User: The target is Secretion system C-terminal sorting domain-containing protein.

Target sequence: MLYLDDMQTDIVVPVNEETNKLPNKFLLSQNYPNPFNPTTTIKYTIQTPLNHPFAKRGNTRGIPISLKVYDVLGREVATLVNKKQKPGAYKVEFNASNLPSGVYLYKLKAGSFVQVKKMILLK

Starting nanobody sequence: EVQLVESGGGLVQPGRSLTLSCAASGFSFGLGFIGWYRQAPGKQRELVAAIENGKPHYADSVKGRFTISRDNAKNSIYLQMNSLRPEDTALYYCAADTEFDFYKFYWGQGTQVTVSS

A model of the two together, with the target as the first chain:
Amino acid sequence: MLYLDDMQTDIVVPVNEETNKLPNKFLLSQNYPNPFNPTTTIKYTIQTPLNHPFAKRGNTRGIPISLKVYDVLGREVATLVNKKQKPGAYKVEFNASNLPSGVYLYKLKAGSFVQVKKMILLK
Amino acid sequence: EVQLVESGGGLVQPGRSLTLSCAASGFSFGLGFIGWYRQAPGKQRELVAAIENGKPHYADSVKGRFTISRDNAKNSIYLQMNSLRPEDTALYYCAADTEFDFYKFYWGQGTQVTVSS
């Protein structure tokens, strides 16, 4: 059973993979700029699986990643990432030209890791 | 439970000023996000001014005309609206979250501002 619970393909959002370093922790960074108008960049890191002495097989298979945006009413207004990704540092551009000014939440789910941050759109 | 109560709305002529007030109560922690939204008929509710991390922010349409401020001793939030225009006509809402529970977003009931001759 895969941990991916849906596939959203109706929003085309570029995902930039930029790293030659393997991070040792999951992290969702604050968007920049914030407040933004109408574009901002969201960076996140996906932890390298520990090469623990007792690990079964050292592999770097991707894990299911979702990065979704919600308004303050809890409605999903965008899906920025919904795919398996390998360990690394990533950045995603978000264009909110079609959304009203307001507070939005963005949620990274990376396997069992979940982190949410807020961002402010001010047009 | 957090409660937000707006006041200060009214009917004003173009070019005049109004001050909106928002009294906040019922919270155990400090407020985190503090903002003023507005909703004109037929439009989506939109943020026009906010204080986040102690810094004020404004939508382009109100920069230089509106000033948001906060009085922590009174748990009150103000919106000074100068040089009002007919397009500022809207129902104005105070909105906030708390510093440690930003998943819960609180709204006032709104105060009407009407700018017309």

Every structure, gain, loss and neutral effect discussed here is computed rather than measured.

What does A59I+F102Y do to the binder?

Advisor: It is predicted to be harmful. In the parent, A59 grazes target L122 and K123, while F102 rests against target L105, V116 and K118. Added bulk at 59 or a hydroxyl at 102 may fit poorly, but the mutant cannot be placed reliably, so its contacts are unknown.

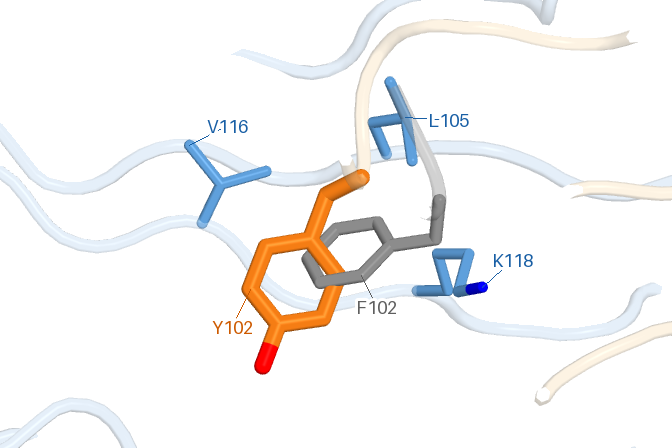
F102Y is shown with the old side chain gray, the new one orange, and target L105, V116 and K118 blue. Here and below, any dashes link polar atoms that lie close in one sampled model; the description keeps to bonds found in a majority of the models.

User: What about F33Y alone?

Advisor: It is expected to hurt. The parent's F33, in CDR1, covers target V103 and I120. The mutant's pose is uncertain, but these nonpolar strand residues probably offer little to tyrosine's hydroxyl.

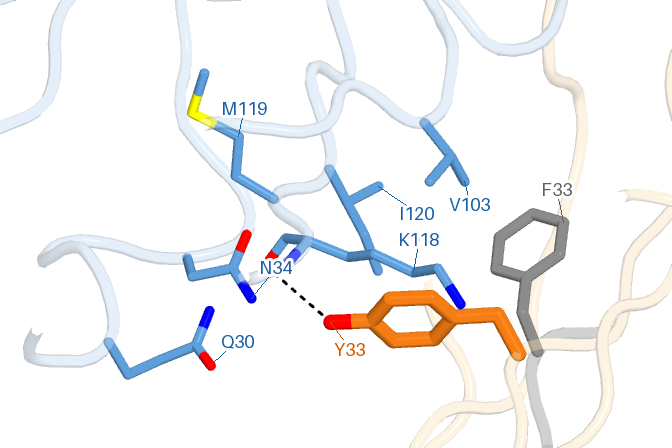
F33Y is shown with nearby target residues, including V103, K118 and I120.

User: How does D97R+Y103G fare?

Advisor: This is a predicted loss, with no dependable pose. Binder D97 forms a salt bridge with target K118, and binder Y103 contacts target V116. Arginine reverses the charge and glycine removes the side chain, so either could be responsible.

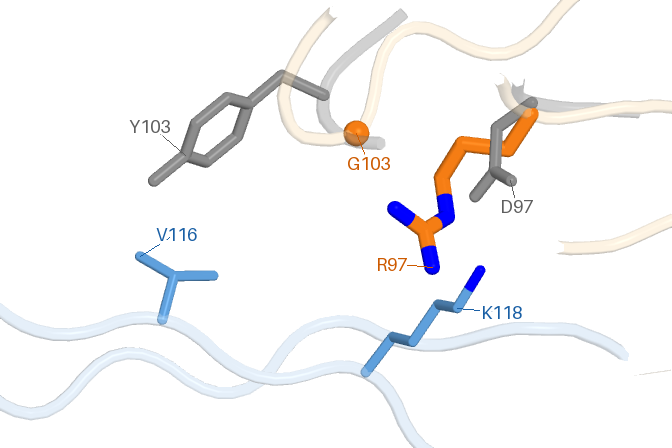
D97R+Y103G is overlaid on the parent's pose beside target V116 and K118.

User: And Y58N+A59F?

Advisor: This mutant is expected to be a weaker binder. Both original CDR2 residues lightly touch target L122. Phenylalanine may be too large to replace alanine, although no trustworthy pose supports that inference.

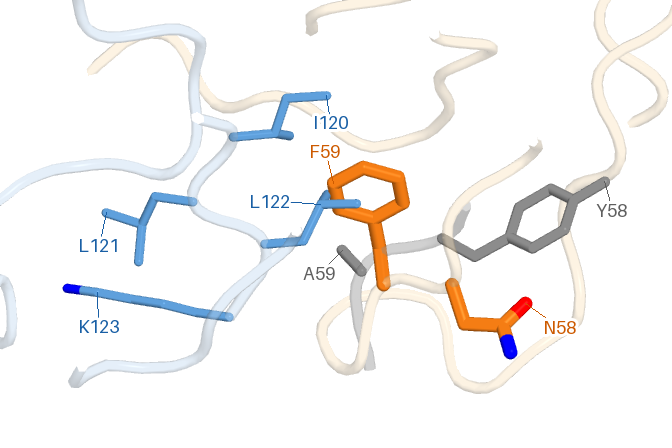
Y58N+A59F is overlaid on the parent's pose near target I120 through K123.

User: What happens with F33I+F102I+F105N?

Advisor: It is predicted to be harmful. The binder gives up aromatic rings across the target's hydrophobic surface, including F105, which lies against target V72 and V103. The new placement is unresolved, and no single mutation can be blamed.

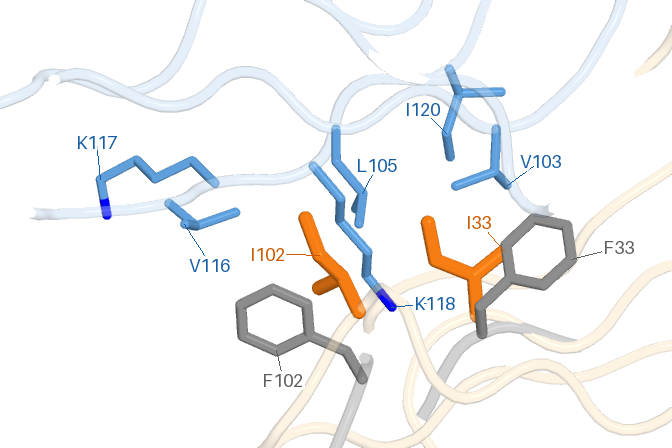
F33I and F102I are overlaid on the parent's pose near target V103, L105, V116 and I120.

User: What about F33E+Y103W?

Advisor: The pair is expected to hurt, and its pose is unreliable. Glutamate would bring charge against target V103 and I120, while tryptophan would enlarge the ring beside target V116. Either burying charge or crowding could be costly.

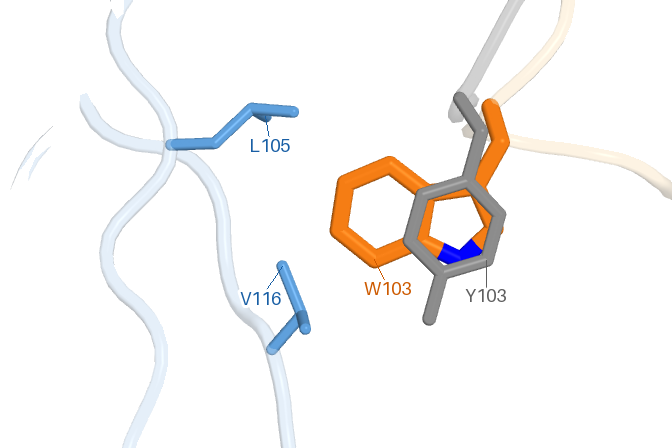
Y103W is overlaid on the parent's pose beside target L105 and V116.

User: And G32N+F33Y+A59W?

Advisor: It is a predicted loss, without a clear pose. The parent's G32 only brushes target K118. F33Y is already unfavorable alone, so this says little about asparagine at 32 or tryptophan at 59.

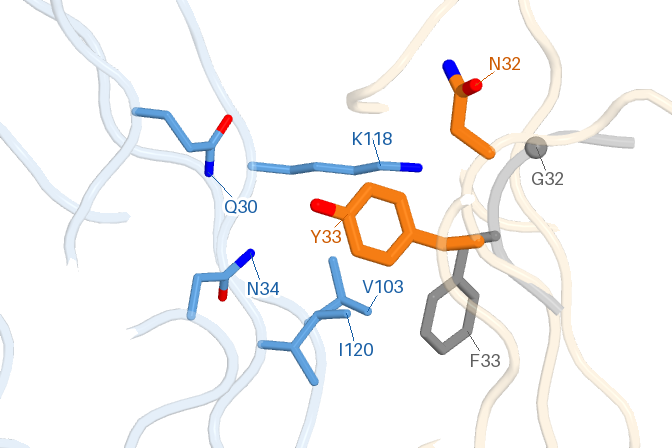
G32N and F33Y are overlaid on the parent's pose near target V103, K118 and I120.

User: What does Y58R+A59L do?

Advisor: It is expected to weaken binding. The original residues skim the target's C-terminal end, and their replacements' contacts are uncertain. Every mutant with a large hydrophobe at binder position 59 has lost ground, suggesting limited room, though each carries other mutations.

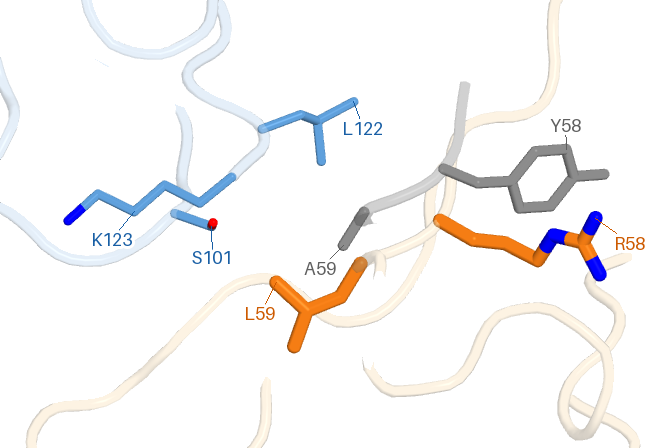
Y58R+A59L is shown with target S101, L122 and K123.

User: How about G32A+E52A?

Advisor: It is predicted to be harmless but no better, so the parent stays. Binder A52 keeps contact with target I120 but loses the salt bridge to K118, and binder A32 grazes I120 instead of K118.

The pose shifts: binder N53 meets target P35, and binder D97 and D101 gain contacts with K118, while some framework contacts with target P100, S101 and G102 disappear. These changes may cancel out.

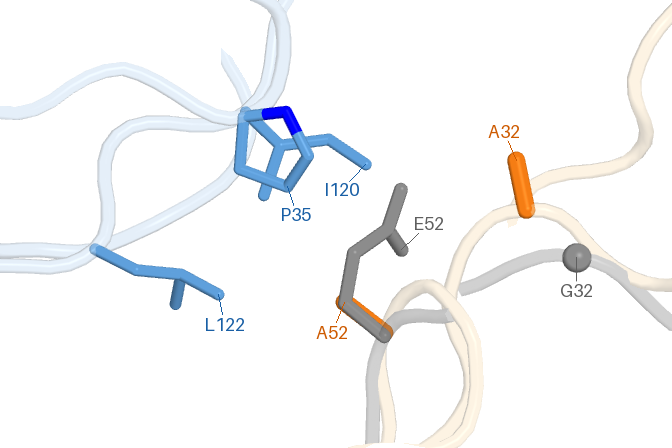
G32A+E52A is shown near target P35, I120 and L122, with the parent overlaid on the new pose.

User: And G32D alone?

Advisor: It is predicted to be helpful, and this mutant becomes the parent. Like glycine, the aspartate makes only marginal contact with target K118, so contacts do not explain the gain. Attraction between opposite charges is a plausible reason.

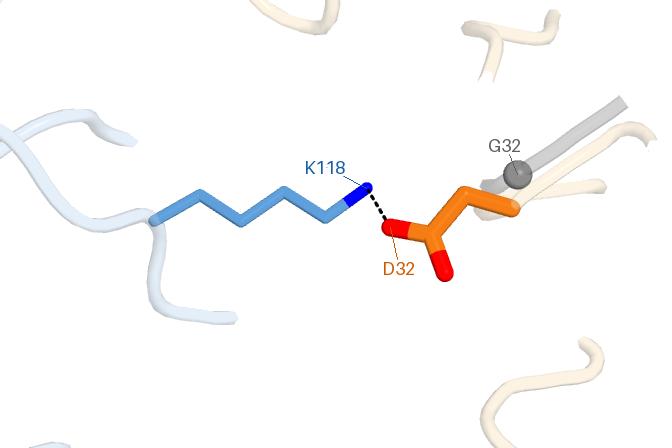
G32D is shown beside target K118.

User: What does F102I+Y103V do?

Advisor: The modelled interface improves greatly, and both mutations are carried forward. Binder I102 keeps the phenylalanine's contacts with target L105, V116 and K117 and adds K118. Binder residue 103 switches from target V116 to L105. Compact, branched side chains may fit these strands better than rings, though the credit belongs to the pair.

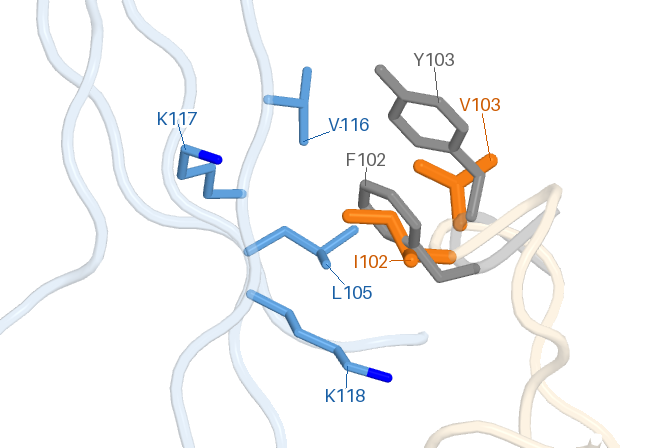
F102I+Y103V is shown with target L105, V116, K117 and K118.

User: What about F33L+E99K+F105M?

Advisor: The modelled interface deteriorates. Binder L33 retains target V103 and I120 and reaches K118, but binder D97 and I102 stop packing against that lysine. Binder M105 keeps the old ring's partners, and position 99 has no stable contact either way. A new hydrogen bond from binder D60 to target N37 apparently does not compensate.

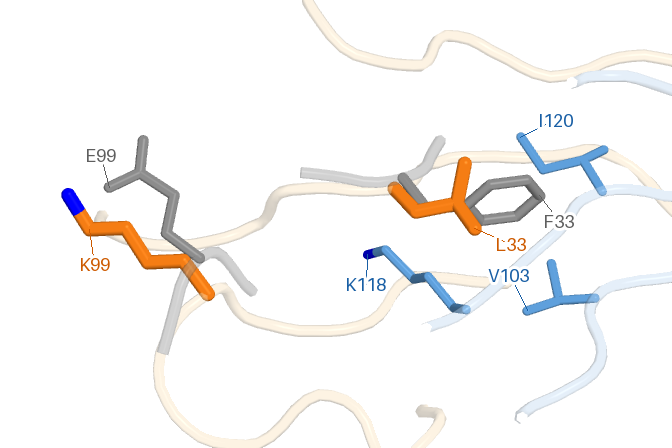
F33L and E99K are shown with target V103, K118 and I120.

User: And E52D+E99K+F105M?

Advisor: This is a predicted gain, giving a new parent. Binder D52 still meets target I120, binder M105 still covers target V72 and V103, and binder K99 has no steady partner. Binder D97 loses its packing against target K118, so the contacts leave the gain unexplained. Since the previous mutant shares E99K+F105M, the difference points to F33L hurting, E52D helping, or both.

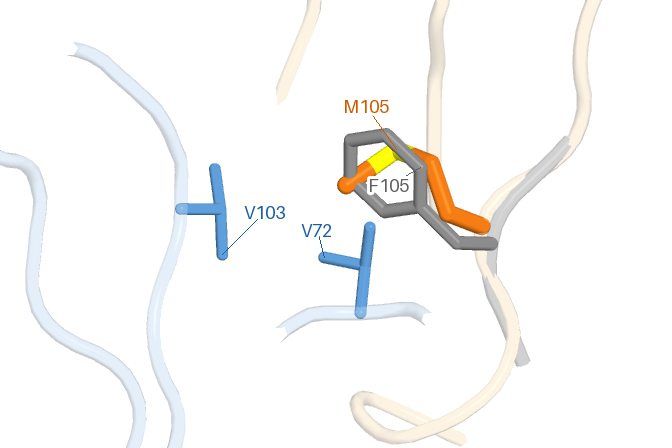
F105M is shown with target V72 and V103.

User: How does F33I+I102W+V103M fare?

Advisor: It is expected to hurt. Binder W102 loses target K117, and binder M103 leaves target L105 to skim V72 and G74. Binder I33, D97 and T98 gain contacts with target K118, but poorer CDR3 fit or removal of the ring at 33 may outweigh them.

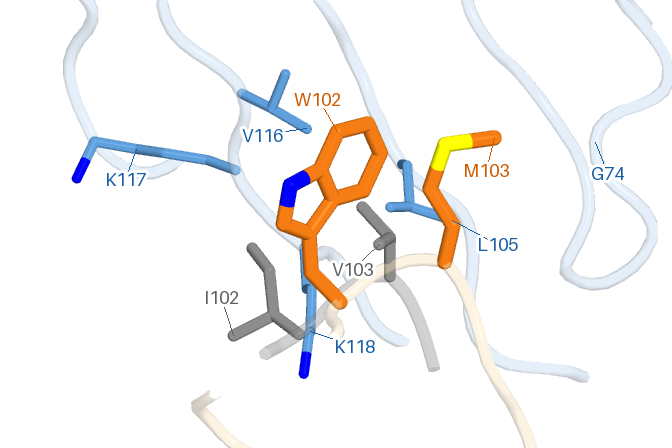
I102W and V103M are shown with target G74, L105 and V116 through K118.

User: What happens with D32N+Y58H+A59S?

Advisor: It is predicted to be neutral, and the parent is kept. Binder D32 by now forms a salt bridge with target K118. Asparagine loses it, but binder D52 forms one instead, perhaps compensating. Binder H58 and S59 preserve the light contacts at the target's C-terminal end, while binder I102 loses target V116.

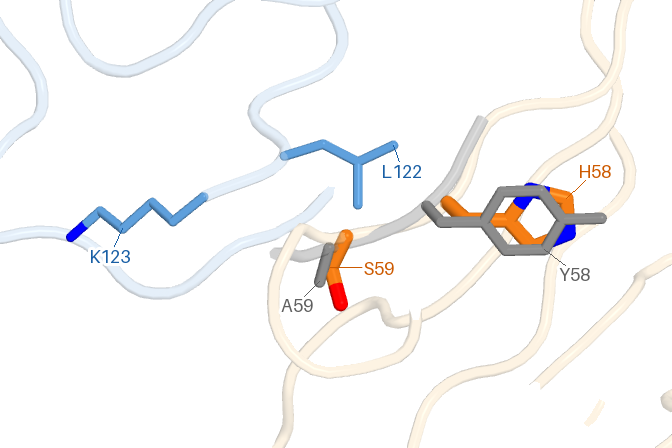
Y58H and A59S are shown beside target L122 and K123.

User: And I102T+V103K+M105V?

Advisor: This is a large predicted loss. Binder T102 and K103 make only glancing contacts where their predecessors sit against target V116 through K118 and L105. Binder V105 loses target V103, and binder F33 loses target I120. New contacts from binder H57 to target L122 and binder W107 to target V72 do not rescue it. Polar or shorter side chains probably cover this hydrophobic surface poorly.

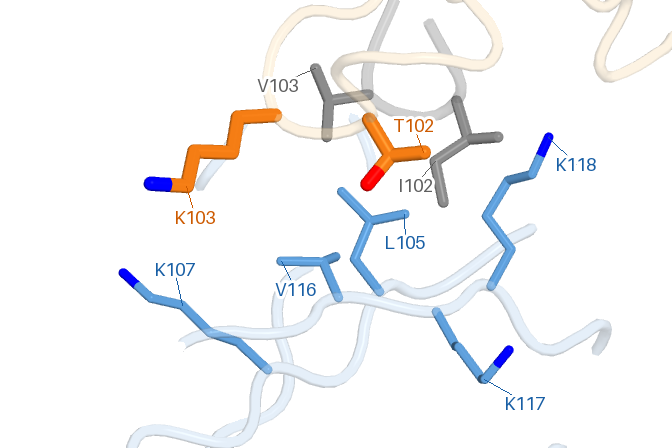
I102T and V103K are shown with target L105, K107 and V116 through K118.

User: Which design is best overall, and what does this target want?

Advisor: The best carries G32D+E52D+E99K+F102I+Y103V+F105M and is expected to be a much stronger binder than the start.

Its sequence is: EVQLVESGGGLVQPGRSLTLSCAASGFSFGLDFIGWYRQAPGKQRELVAAIDNGKPHYADSVKGRFTISRDNAKNSIYLQMNSLRPEDTALYYCAADTKFDIVKMYWGQGTQVTVSS

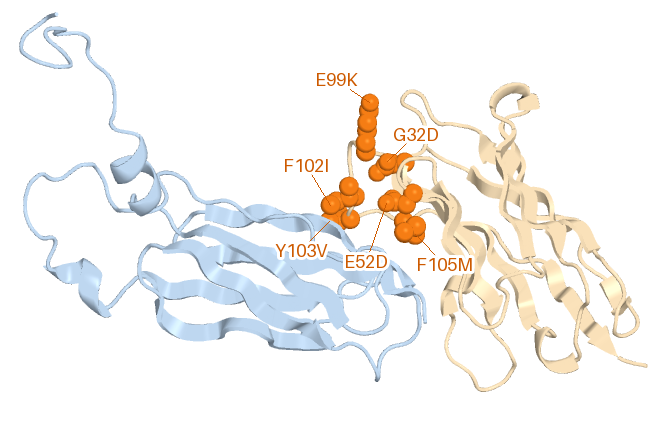
The final complex shows the target in pale blue and the binder in pale orange, with mutated side chains as orange spheres.

The predictions favor hydrophobic coverage of the target's strands: binder F33 on target V103 and I120, binder I102 on target V116 through K118, binder V103 on target L105, and binder M105 on target V72 and V103. They also favor acidic partners for target K118, supplied by binder D32 and D97.

The best design also retains supporting hydrogen bonds from binder Y37 to the backbone of target V103, and from the backbones of binder L47 and D60 to target S101 and K123, respectively.

The predictions disfavor replacing binder F33, even with tyrosine. On evidence from combined mutations only, they also argue against bulk at binder position 59, positive charge at 97, and very large or polar side chains at 102 and 103.